# Point mutations in a nanobody designed against a Spirochaetota protein

The target was the methylated-DNA-[protein]-cysteine S-methyltransferase DNA binding domain-containing protein from unclassified Spirochaetota.

Target sequence: MKEQVMTIRWILSQIPYSRVCSYGGVAALAGVPLGARTVARLLHSCSKVDRLPWWRVIRSDGHIALPKGGGFEEQAARLAEEGIRVDSHGMVNLAEYAWYGPVPVQPGSSGQWPEA

Starting nanobody (VHH), numbered sequentially along the chain: EVQLVESGGGLVQPGRSLTLSCAASGFTVSNYLMGWYRQAPGKQRELVALIIGRITDYADSVKGRFTISRDNAKNSIYLQMNSLRPEDTALYYCAKAADGSVRFSASAMDYWGQGTQVTVSS

Here is the predicted structure of the unmutated complex.
Amino acid sequence: MKEQVMTIRWILSQIPYSRVCSYGGVAALAGVPLGARTVARLLHSCSKVDRLPWWRVIRSDGHIALPKGGGFEEQAARLAEEGIRVDSHGMVNLAEYAWYGPVPVQPGSSGQWPEA
Amino acid sequence: EVQLVESGGGLVQPGRSLTLSCAASGFTVSNYLMGWYRQAPGKQRELVALIIGRITDYADSVKGRFTISRDNAKNSIYLQMNSLRPEDTALYYCAKAADGSVRFSASAMDYWGQGTQVTVSS
Repeated sequence: MKEQVMTIRWILSQIPYSRVCSYGGVAALAGVPLGARTVARLLHSCSKVDRLPWWRVIRSDGHIALPKGGGFEEQAARLAEEGIRVDSHGMVNLAEYAWYGPVPVQPGSSGQWPEA
Repeated sequence: EVQLVESGGGLVQPGRSLTLSCAASGFTVSNYLMGWYRQAPGKQRELVALIIGRITDYADSVKGRFTISRDNAKNSIYLQMNSLRPEDTALYYCAKAADGSVRFSASAMDYWGQGTQVTVSS
């Protein structure tokens, strides 16, 4: 269980600035089949100081899952700060902003791997 | 009490192999981001390899030659180093990240071992 949680946290940390991934997409990348609810529970239960980009995770239909008054406004604001358009219905254009997993980049050039 | 104890370093010829071991106590290695780092004289400590959950990753300079692994029963991590080169000469350290952390820069690591020397020379 802890290994699965750490794998999901790693995948979350890899979602690039200005990109989004669905709960199911994160679960699939972490090797947790049908694990969208597991990802959602992790994101809702965790207070984190390591700055995991929880706001970059949305529903597979493009909607922000968090309810108005319960995190929607903060998520929408954080996405907008990154240049991601969120429409009046809380929807993000996945054709434009979706991330489908790690891009082949040099570890030292991505900012996720120490430059020494 | 958290402890990390590296072993397996030594003097080897270029092209040979070594396996480094890191025995951990006071915590369960599978619950944390763990890494191998190295520091050559006059250089900054750099990440060599990391393991977190089911994920492993490597510095470009060692990719394809080095393999990090974890043995949960022995609460240990390993670094298999193949096709060693003179530029791999360094003091090699095992390190543990803080609880819940996915950060792997040297400055983000919580605890360090004492290091084990690897020298690759003809």

All structures and binding effects described here came from computation, and none was measured.

## 1. Ile52Phe

The Ile52Phe variant was predicted to be a weaker binder than the starting design, which remained the parent sequence. Ile52, in the binder's CDR2, lay against Met6 and Trp10, a turn apart on a target helix. With phenylalanine, the complex could not be modelled reliably. The rigid ring was probably too large for the space beside these hydrophobic side chains.

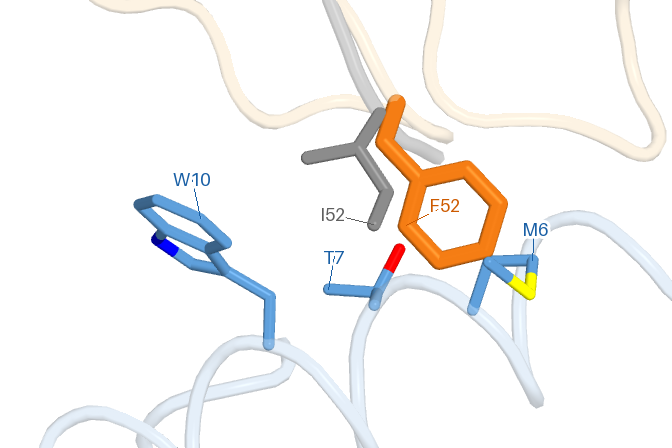
Ile52Phe laid onto the parent's pose, with the old side chain gray, the new one orange, and target Met6, Thr7 and Trp10 blue. In every panel, a dashed line is a polar contact in that particular model; only those that persist from model to model count as bonds in the text.

## 2. Gly100Phe

In the Gly100Phe variant, the binder's computed hold on the target was weaker. The backbone of Gly100, in CDR3, had formed a hydrogen bond with target Arg9, whereas the variant had no well-defined binding position. Glycine lets a backbone approach its partner closely, and a bulky side chain may have prevented that approach.

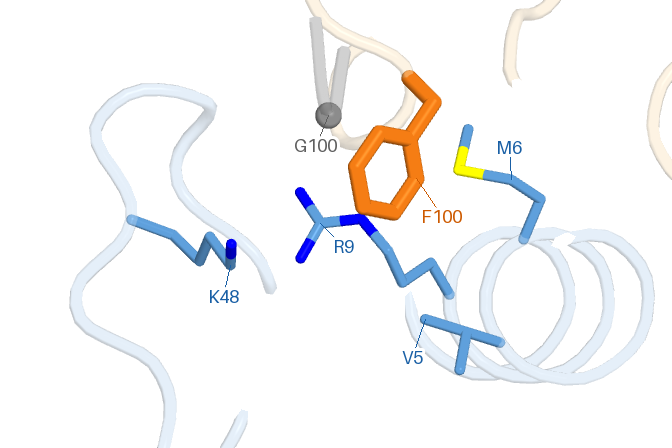
Gly100Phe laid onto the parent's pose, beside target Val5, Met6, Arg9 and Lys48.

## 3. Ile55Trp

The binder bearing Ile55Trp was expected to stick to the target less well than the parent sequence. Ile55, in CDR2, rested on target Thr7 and Trp10, and no dependable arrangement emerged after its replacement. Tryptophan offers more hydrophobic surface, but that helps only where it fits, and the compact isoleucine apparently matched this part of the helix better.

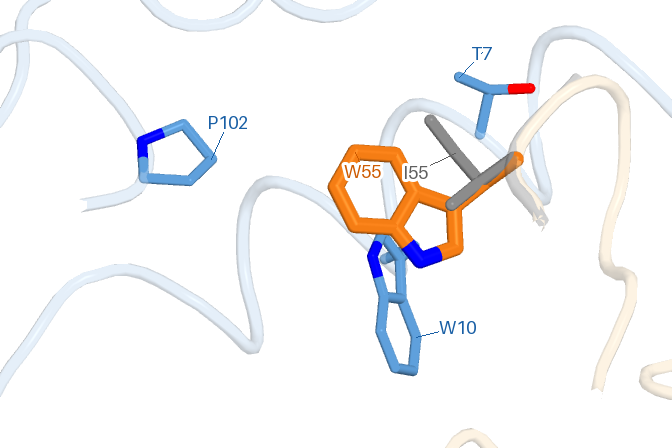
Ile55Trp placed on the parent's pose, near target Thr7, Trp10 and Pro102.

## 4. Ser105Leu

Variant Ser105Leu showed a predicted loss in affinity. Ser105, in CDR3, had no consistent contact with the target, and the variant's placement was uncertain, so the contacts did not explain the result. Exchanging a small polar residue for a larger hydrophobic one could have altered the shape of the loop.

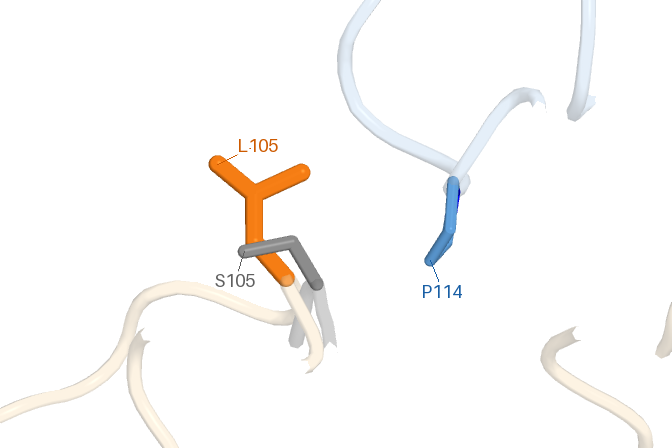
Ser105Leu placed on the parent's pose, with target Pro114.

## 5. Thr56Lys

The Thr56Lys variant was modelled as a stronger binder than the parent sequence. Neither threonine nor lysine at this CDR2 position touched the target consistently in this round, although the binder shifted on the target. No direct contact accounted for the gain, which may have reflected that shift or a longer-range effect of the added positive charge. Thr56Lys was carried forward in the new parent sequence.

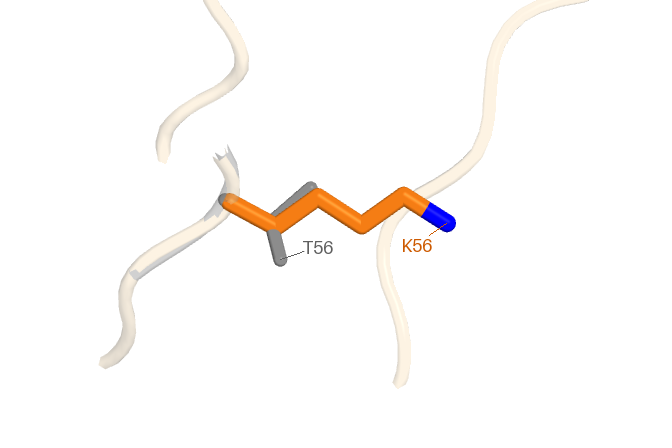
Thr56Lys, with the old binder laid onto the new pose and no target residue near enough to be drawn.

## 6. Gly53Asn

With Gly53Asn, the binder's predicted hold on the target was much weaker. Gly53, in CDR2, only grazed Glu3 and Thr7 of the target helix, and the asparagine variant could not be positioned with confidence. Light contact need not mean spare room: glycine may have been allowing a close approach, or a backbone turn that other residues adopt less easily.

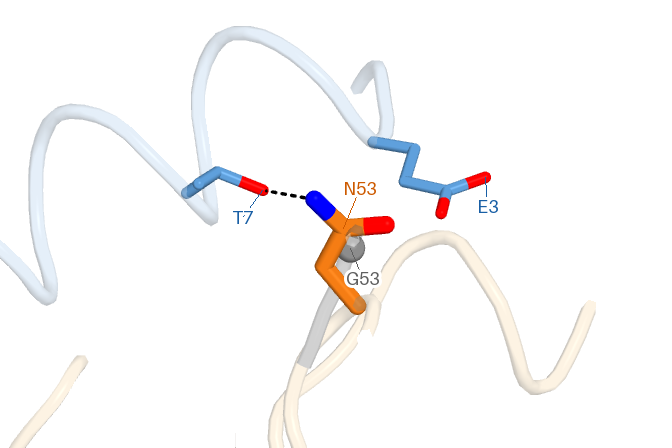
Gly53Asn beside target Glu3 and Thr7.

## 7. Gly53Ala

The binder bearing Gly53Ala was predicted to stick less well than the parent sequence. Glycine's glancing contact with target Glu3 and Thr7 again gave way to an uncertain complex. The loss was smaller than with asparagine, but alanine adds only a methyl group, suggesting that even minimal bulk crowded the site or strained the loop.

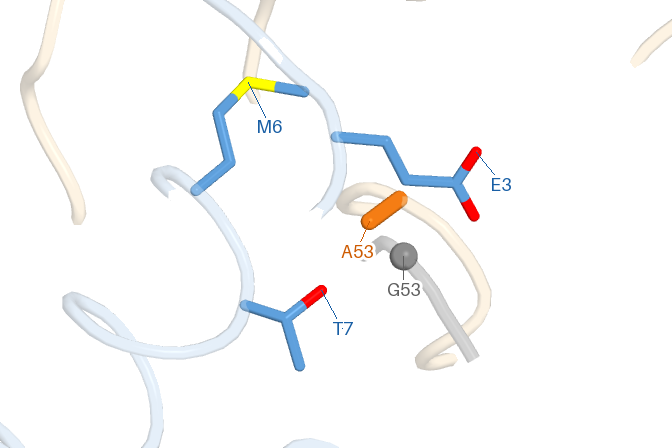
Gly53Ala beside target Glu3, Met6 and Thr7.

## 8. Ser101Phe

Variant Ser101Phe gave a large loss in computed affinity. Ser101, in CDR3, made only marginal contact with target Met6. Aromatic rings often pack well against methionine, yet this variant yielded no reliable binding geometry. The ring may have disturbed the neighbouring binder residues Gly100 and Val102, which faced the same helix.

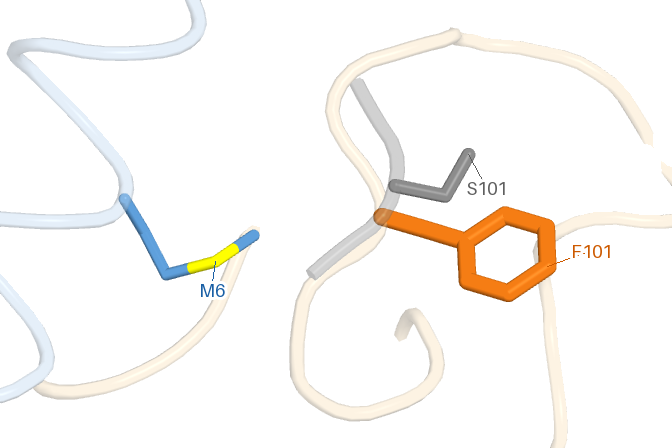
Ser101Phe next to target Met6.

## 9. Asn31Tyr

The Asn31Tyr variant was predicted to be a far weaker binder than the parent sequence. Asn31, in CDR1, lay against Met1 at the target's N-terminus, while the tyrosine variant had no clear placement. A small polar side chain appeared to suit this end of the target better than a large ring.

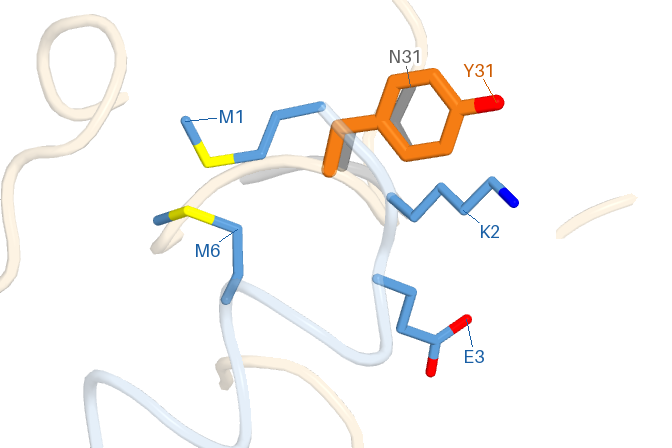
Asn31Tyr with target Met1, Lys2, Glu3 and Met6.

## 10. Asn31Ile

In the Asn31Ile variant, the modelled hold on the target was much weaker. Where asparagine had contacted target Met1, isoleucine left the complex poorly defined, despite being a plausible hydrophobic partner for methionine. Since isoleucine is much smaller than tyrosine, size alone seemed an incomplete explanation. Both losses may have reflected a need for asparagine's amide or its backbone preferences.

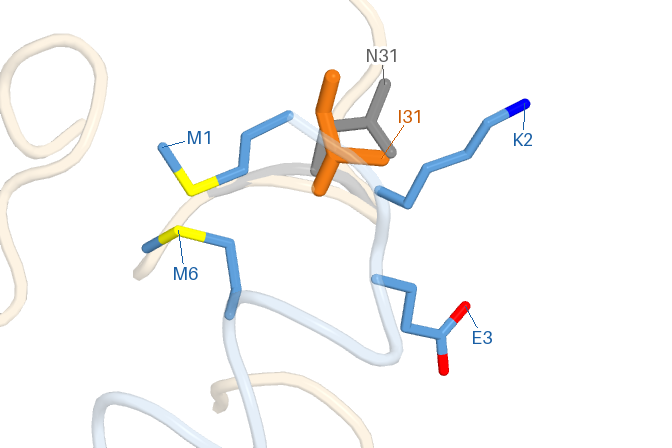
Asn31Ile laid onto the parent's pose, with target Met1, Lys2, Glu3 and Met6.

## 11. Val102Phe

The binder bearing Val102Phe was expected to stick far less well than the parent sequence. Val102, in CDR3, nestled against target Arg9 and Trp10, and no trustworthy complex was obtained with phenylalanine. Because the mutation preserved hydrophobic character, the likelier cause was the ring's size or shape.

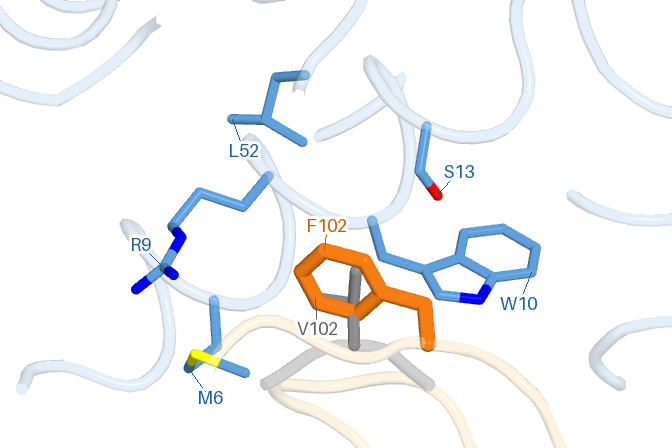
Val102Phe among target Met6, Arg9, Trp10, Ser13 and Leu52.

## 12. Asp99Tyr

Variant Asp99Tyr showed a large predicted drop in affinity. Asp99, in CDR3, merely brushed target Met1, and the variant's binding position was unresolved. So faint a contact did not explain the size of the loss. The short, negatively charged side chain may have complemented the target's N-terminus or supported the conformation of CDR3.

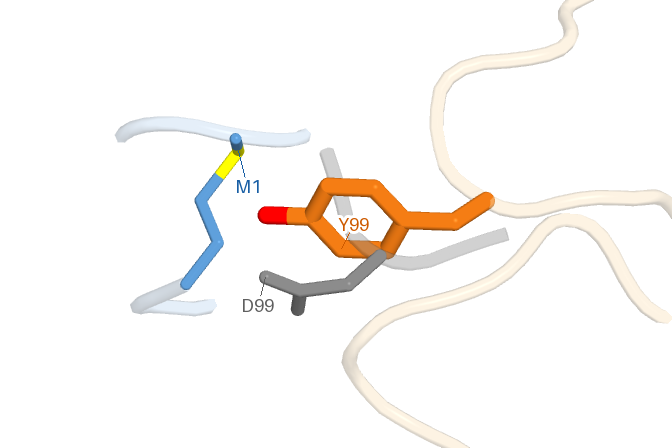
Asp99Tyr next to target Met1.

## 13. Gly53Arg

The Gly53Arg variant was computed to be a much weaker binder than the parent sequence. Gly53 skimmed target Glu3 and Thr7, and although arginine can pair with glutamate, no convincing bound arrangement appeared. Together with the alanine and asparagine results, this suggested that room or backbone freedom mattered more here than complementary charge.

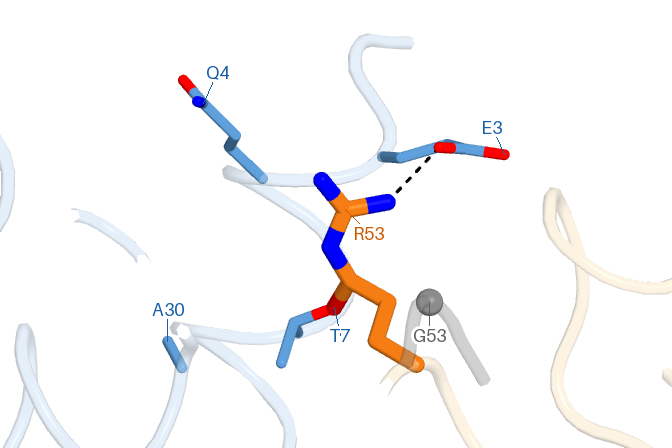
Gly53Arg with target Glu3, Gln4, Thr7 and Ala30.

## 14. Val102Leu

In the Val102Leu variant, the binder's predicted hold was weaker. Valine had contacted both Arg9 and Trp10 of the target, whereas leucine retained only Trp10 and the binder moved. Leucine is longer and branches farther from the backbone. This loss and the larger one with phenylalanine were consistent with a site sized for valine.

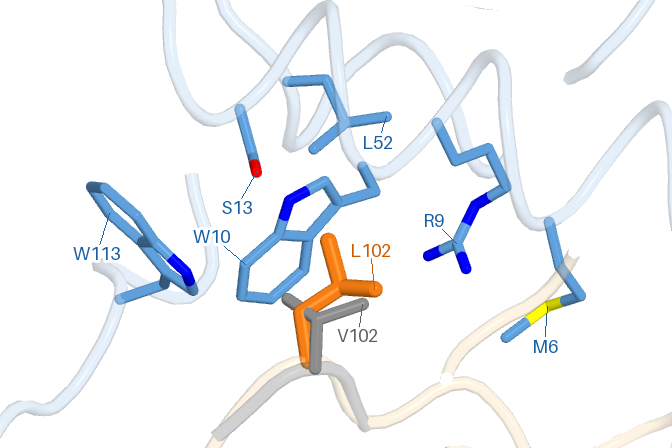
Val102Leu, with the old binder laid onto the new pose, near target Met6, Arg9, Trp10, Ser13, Leu52 and Trp113.

## 15. Ile52Val

The binder bearing Ile52Val was predicted to stick to the target far better than the parent sequence. Valine kept isoleucine's packing against target Met6 and Trp10, and new contacts appeared elsewhere. Binder Asn31 formed a backbone-to-backbone hydrogen bond with target Met1, and binder Asp99 also hydrogen-bonded to the Met1 backbone.

Shortening the side chain by one carbon may have let the binder settle against the helix, bringing CDR1 and CDR3 into register with the target's N-terminus. Limited room would also account for the loss with phenylalanine in round 1. Ile52Val joined Thr56Lys in the parent sequence.

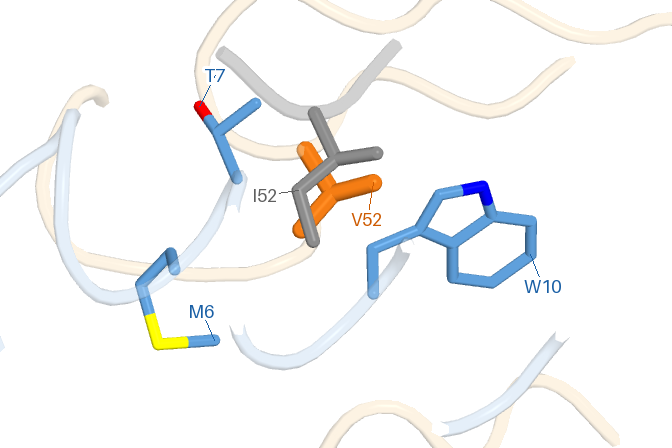
Ile52Val beside target Met6, Thr7 and Trp10.

## 16. Leu33Phe

Variant Leu33Phe gave a large loss in modelled affinity. Leu33, in CDR1, was among the hydrophobic residues surrounding target Trp10, and the variant could not be placed reliably. Although aromatic rings can stack, phenylalanine probably could not fit the space that the smaller, more flexible leucine occupied.

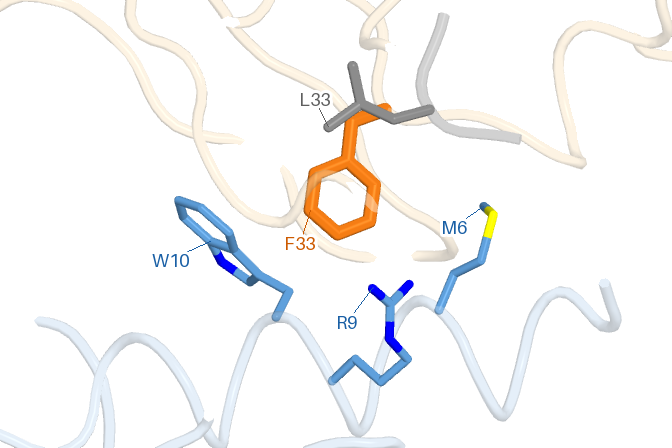
Leu33Phe beside target Met6, Arg9 and Trp10.

## 17. Ser30Asn

The Ser30Asn variant was predicted to be a far weaker binder than the parent sequence. Both residues at this CDR1 position made only slight contact with target Glu3. Elsewhere, binder Arg54 gained packing against Glu3, but the hydrogen bonds from binder Asn31 and Asp99 to target Met1 disappeared. These bonds had accompanied the large gain in round 15, so their loss was a plausible cause of the decline.

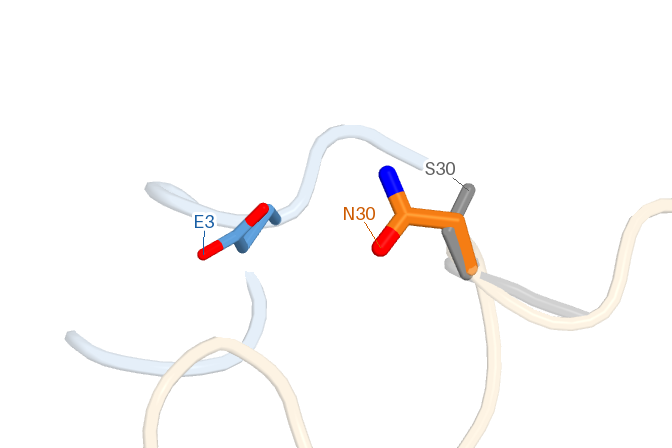
Ser30Asn near target Glu3, with the old binder laid onto the new pose.

## 18. Phe104Val

In the Phe104Val variant, the binder's computed hold on the target was stronger. Both side chains at this CDR3 position rested against target Trp10, and with valine, binder Ile55 also reached Trp113 in a loop near the target's C-terminus. Removing the ring may have allowed this additional packing while preserving a hydrophobic partner for Trp10. The mutation was retained.

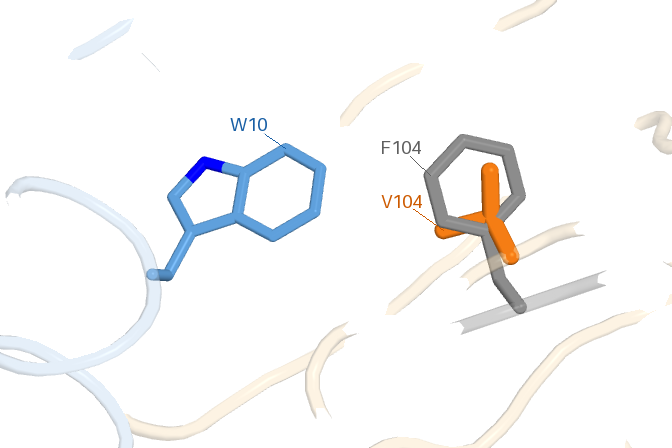
Phe104Val next to target Trp10.

## Final design and the target's preferences

The best design overall was Ile52Val/Thr56Lys/Phe104Val. It was predicted to bind far better than the starting nanobody, and its interface was modelled with confidence.

Final sequence: EVQLVESGGGLVQPGRSLTLSCAASGFTVSNYLMGWYRQAPGKQRELVALIVGRIKDYADSVKGRFTISRDNAKNSIYLQMNSLRPEDTALYYCAKAADGSVRVSASAMDYWGQGTQVTVSS

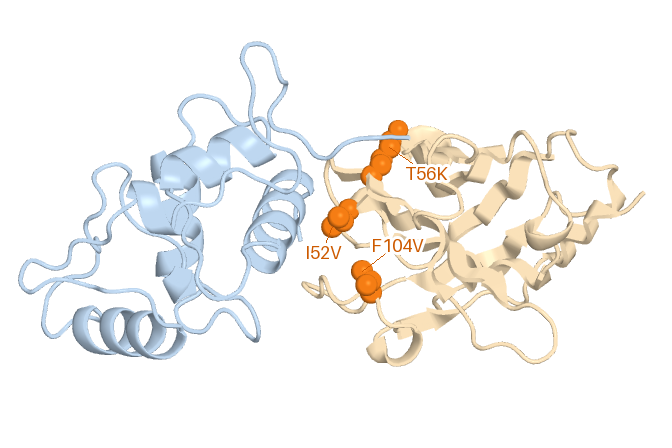
The final complex, with the target pale blue, the binder pale orange and the side chains of Ile52Val/Thr56Lys/Phe104Val as orange spheres.

The predictions favored compact aliphatic side chains around target Trp10, supplied by binder Leu33, Leu50, Val52, Ile55, Val102 and Val104. This cluster also reached target Met6, Thr7, Arg9 and Trp113. Valine was the best residue tried at binder positions 52, 102 and 104.

Polar contacts surrounded this core. Binder Asn31 and Asp99 hydrogen-bonded to the backbone of target Met1, and the predictions favored keeping both, along with the nearby binder Ser30. Binder Gly100 bonded to target Arg9, binder Arg54 bonded to target Thr7 and Gly31, and Arg70 in the binder's framework formed a salt bridge with target Glu3. In the final model, binder Lys56 lay against target Glu115, a compatible pairing of charges that was not evident when the lysine was introduced. Binder Arg103 sat against the like-charged target Arg51, but no round tested whether this carried a cost.

The predictions disfavored added bulk: every aromatic residue introduced lowered computed affinity, as did enlarging binder Gly53, Ser101 or Ser105, which had little or no target contact. They favored a binder with glycine at positions 53 and 100, small polar residues facing the target's N-terminus, and modestly sized hydrophobic side chains fitted around target Trp10.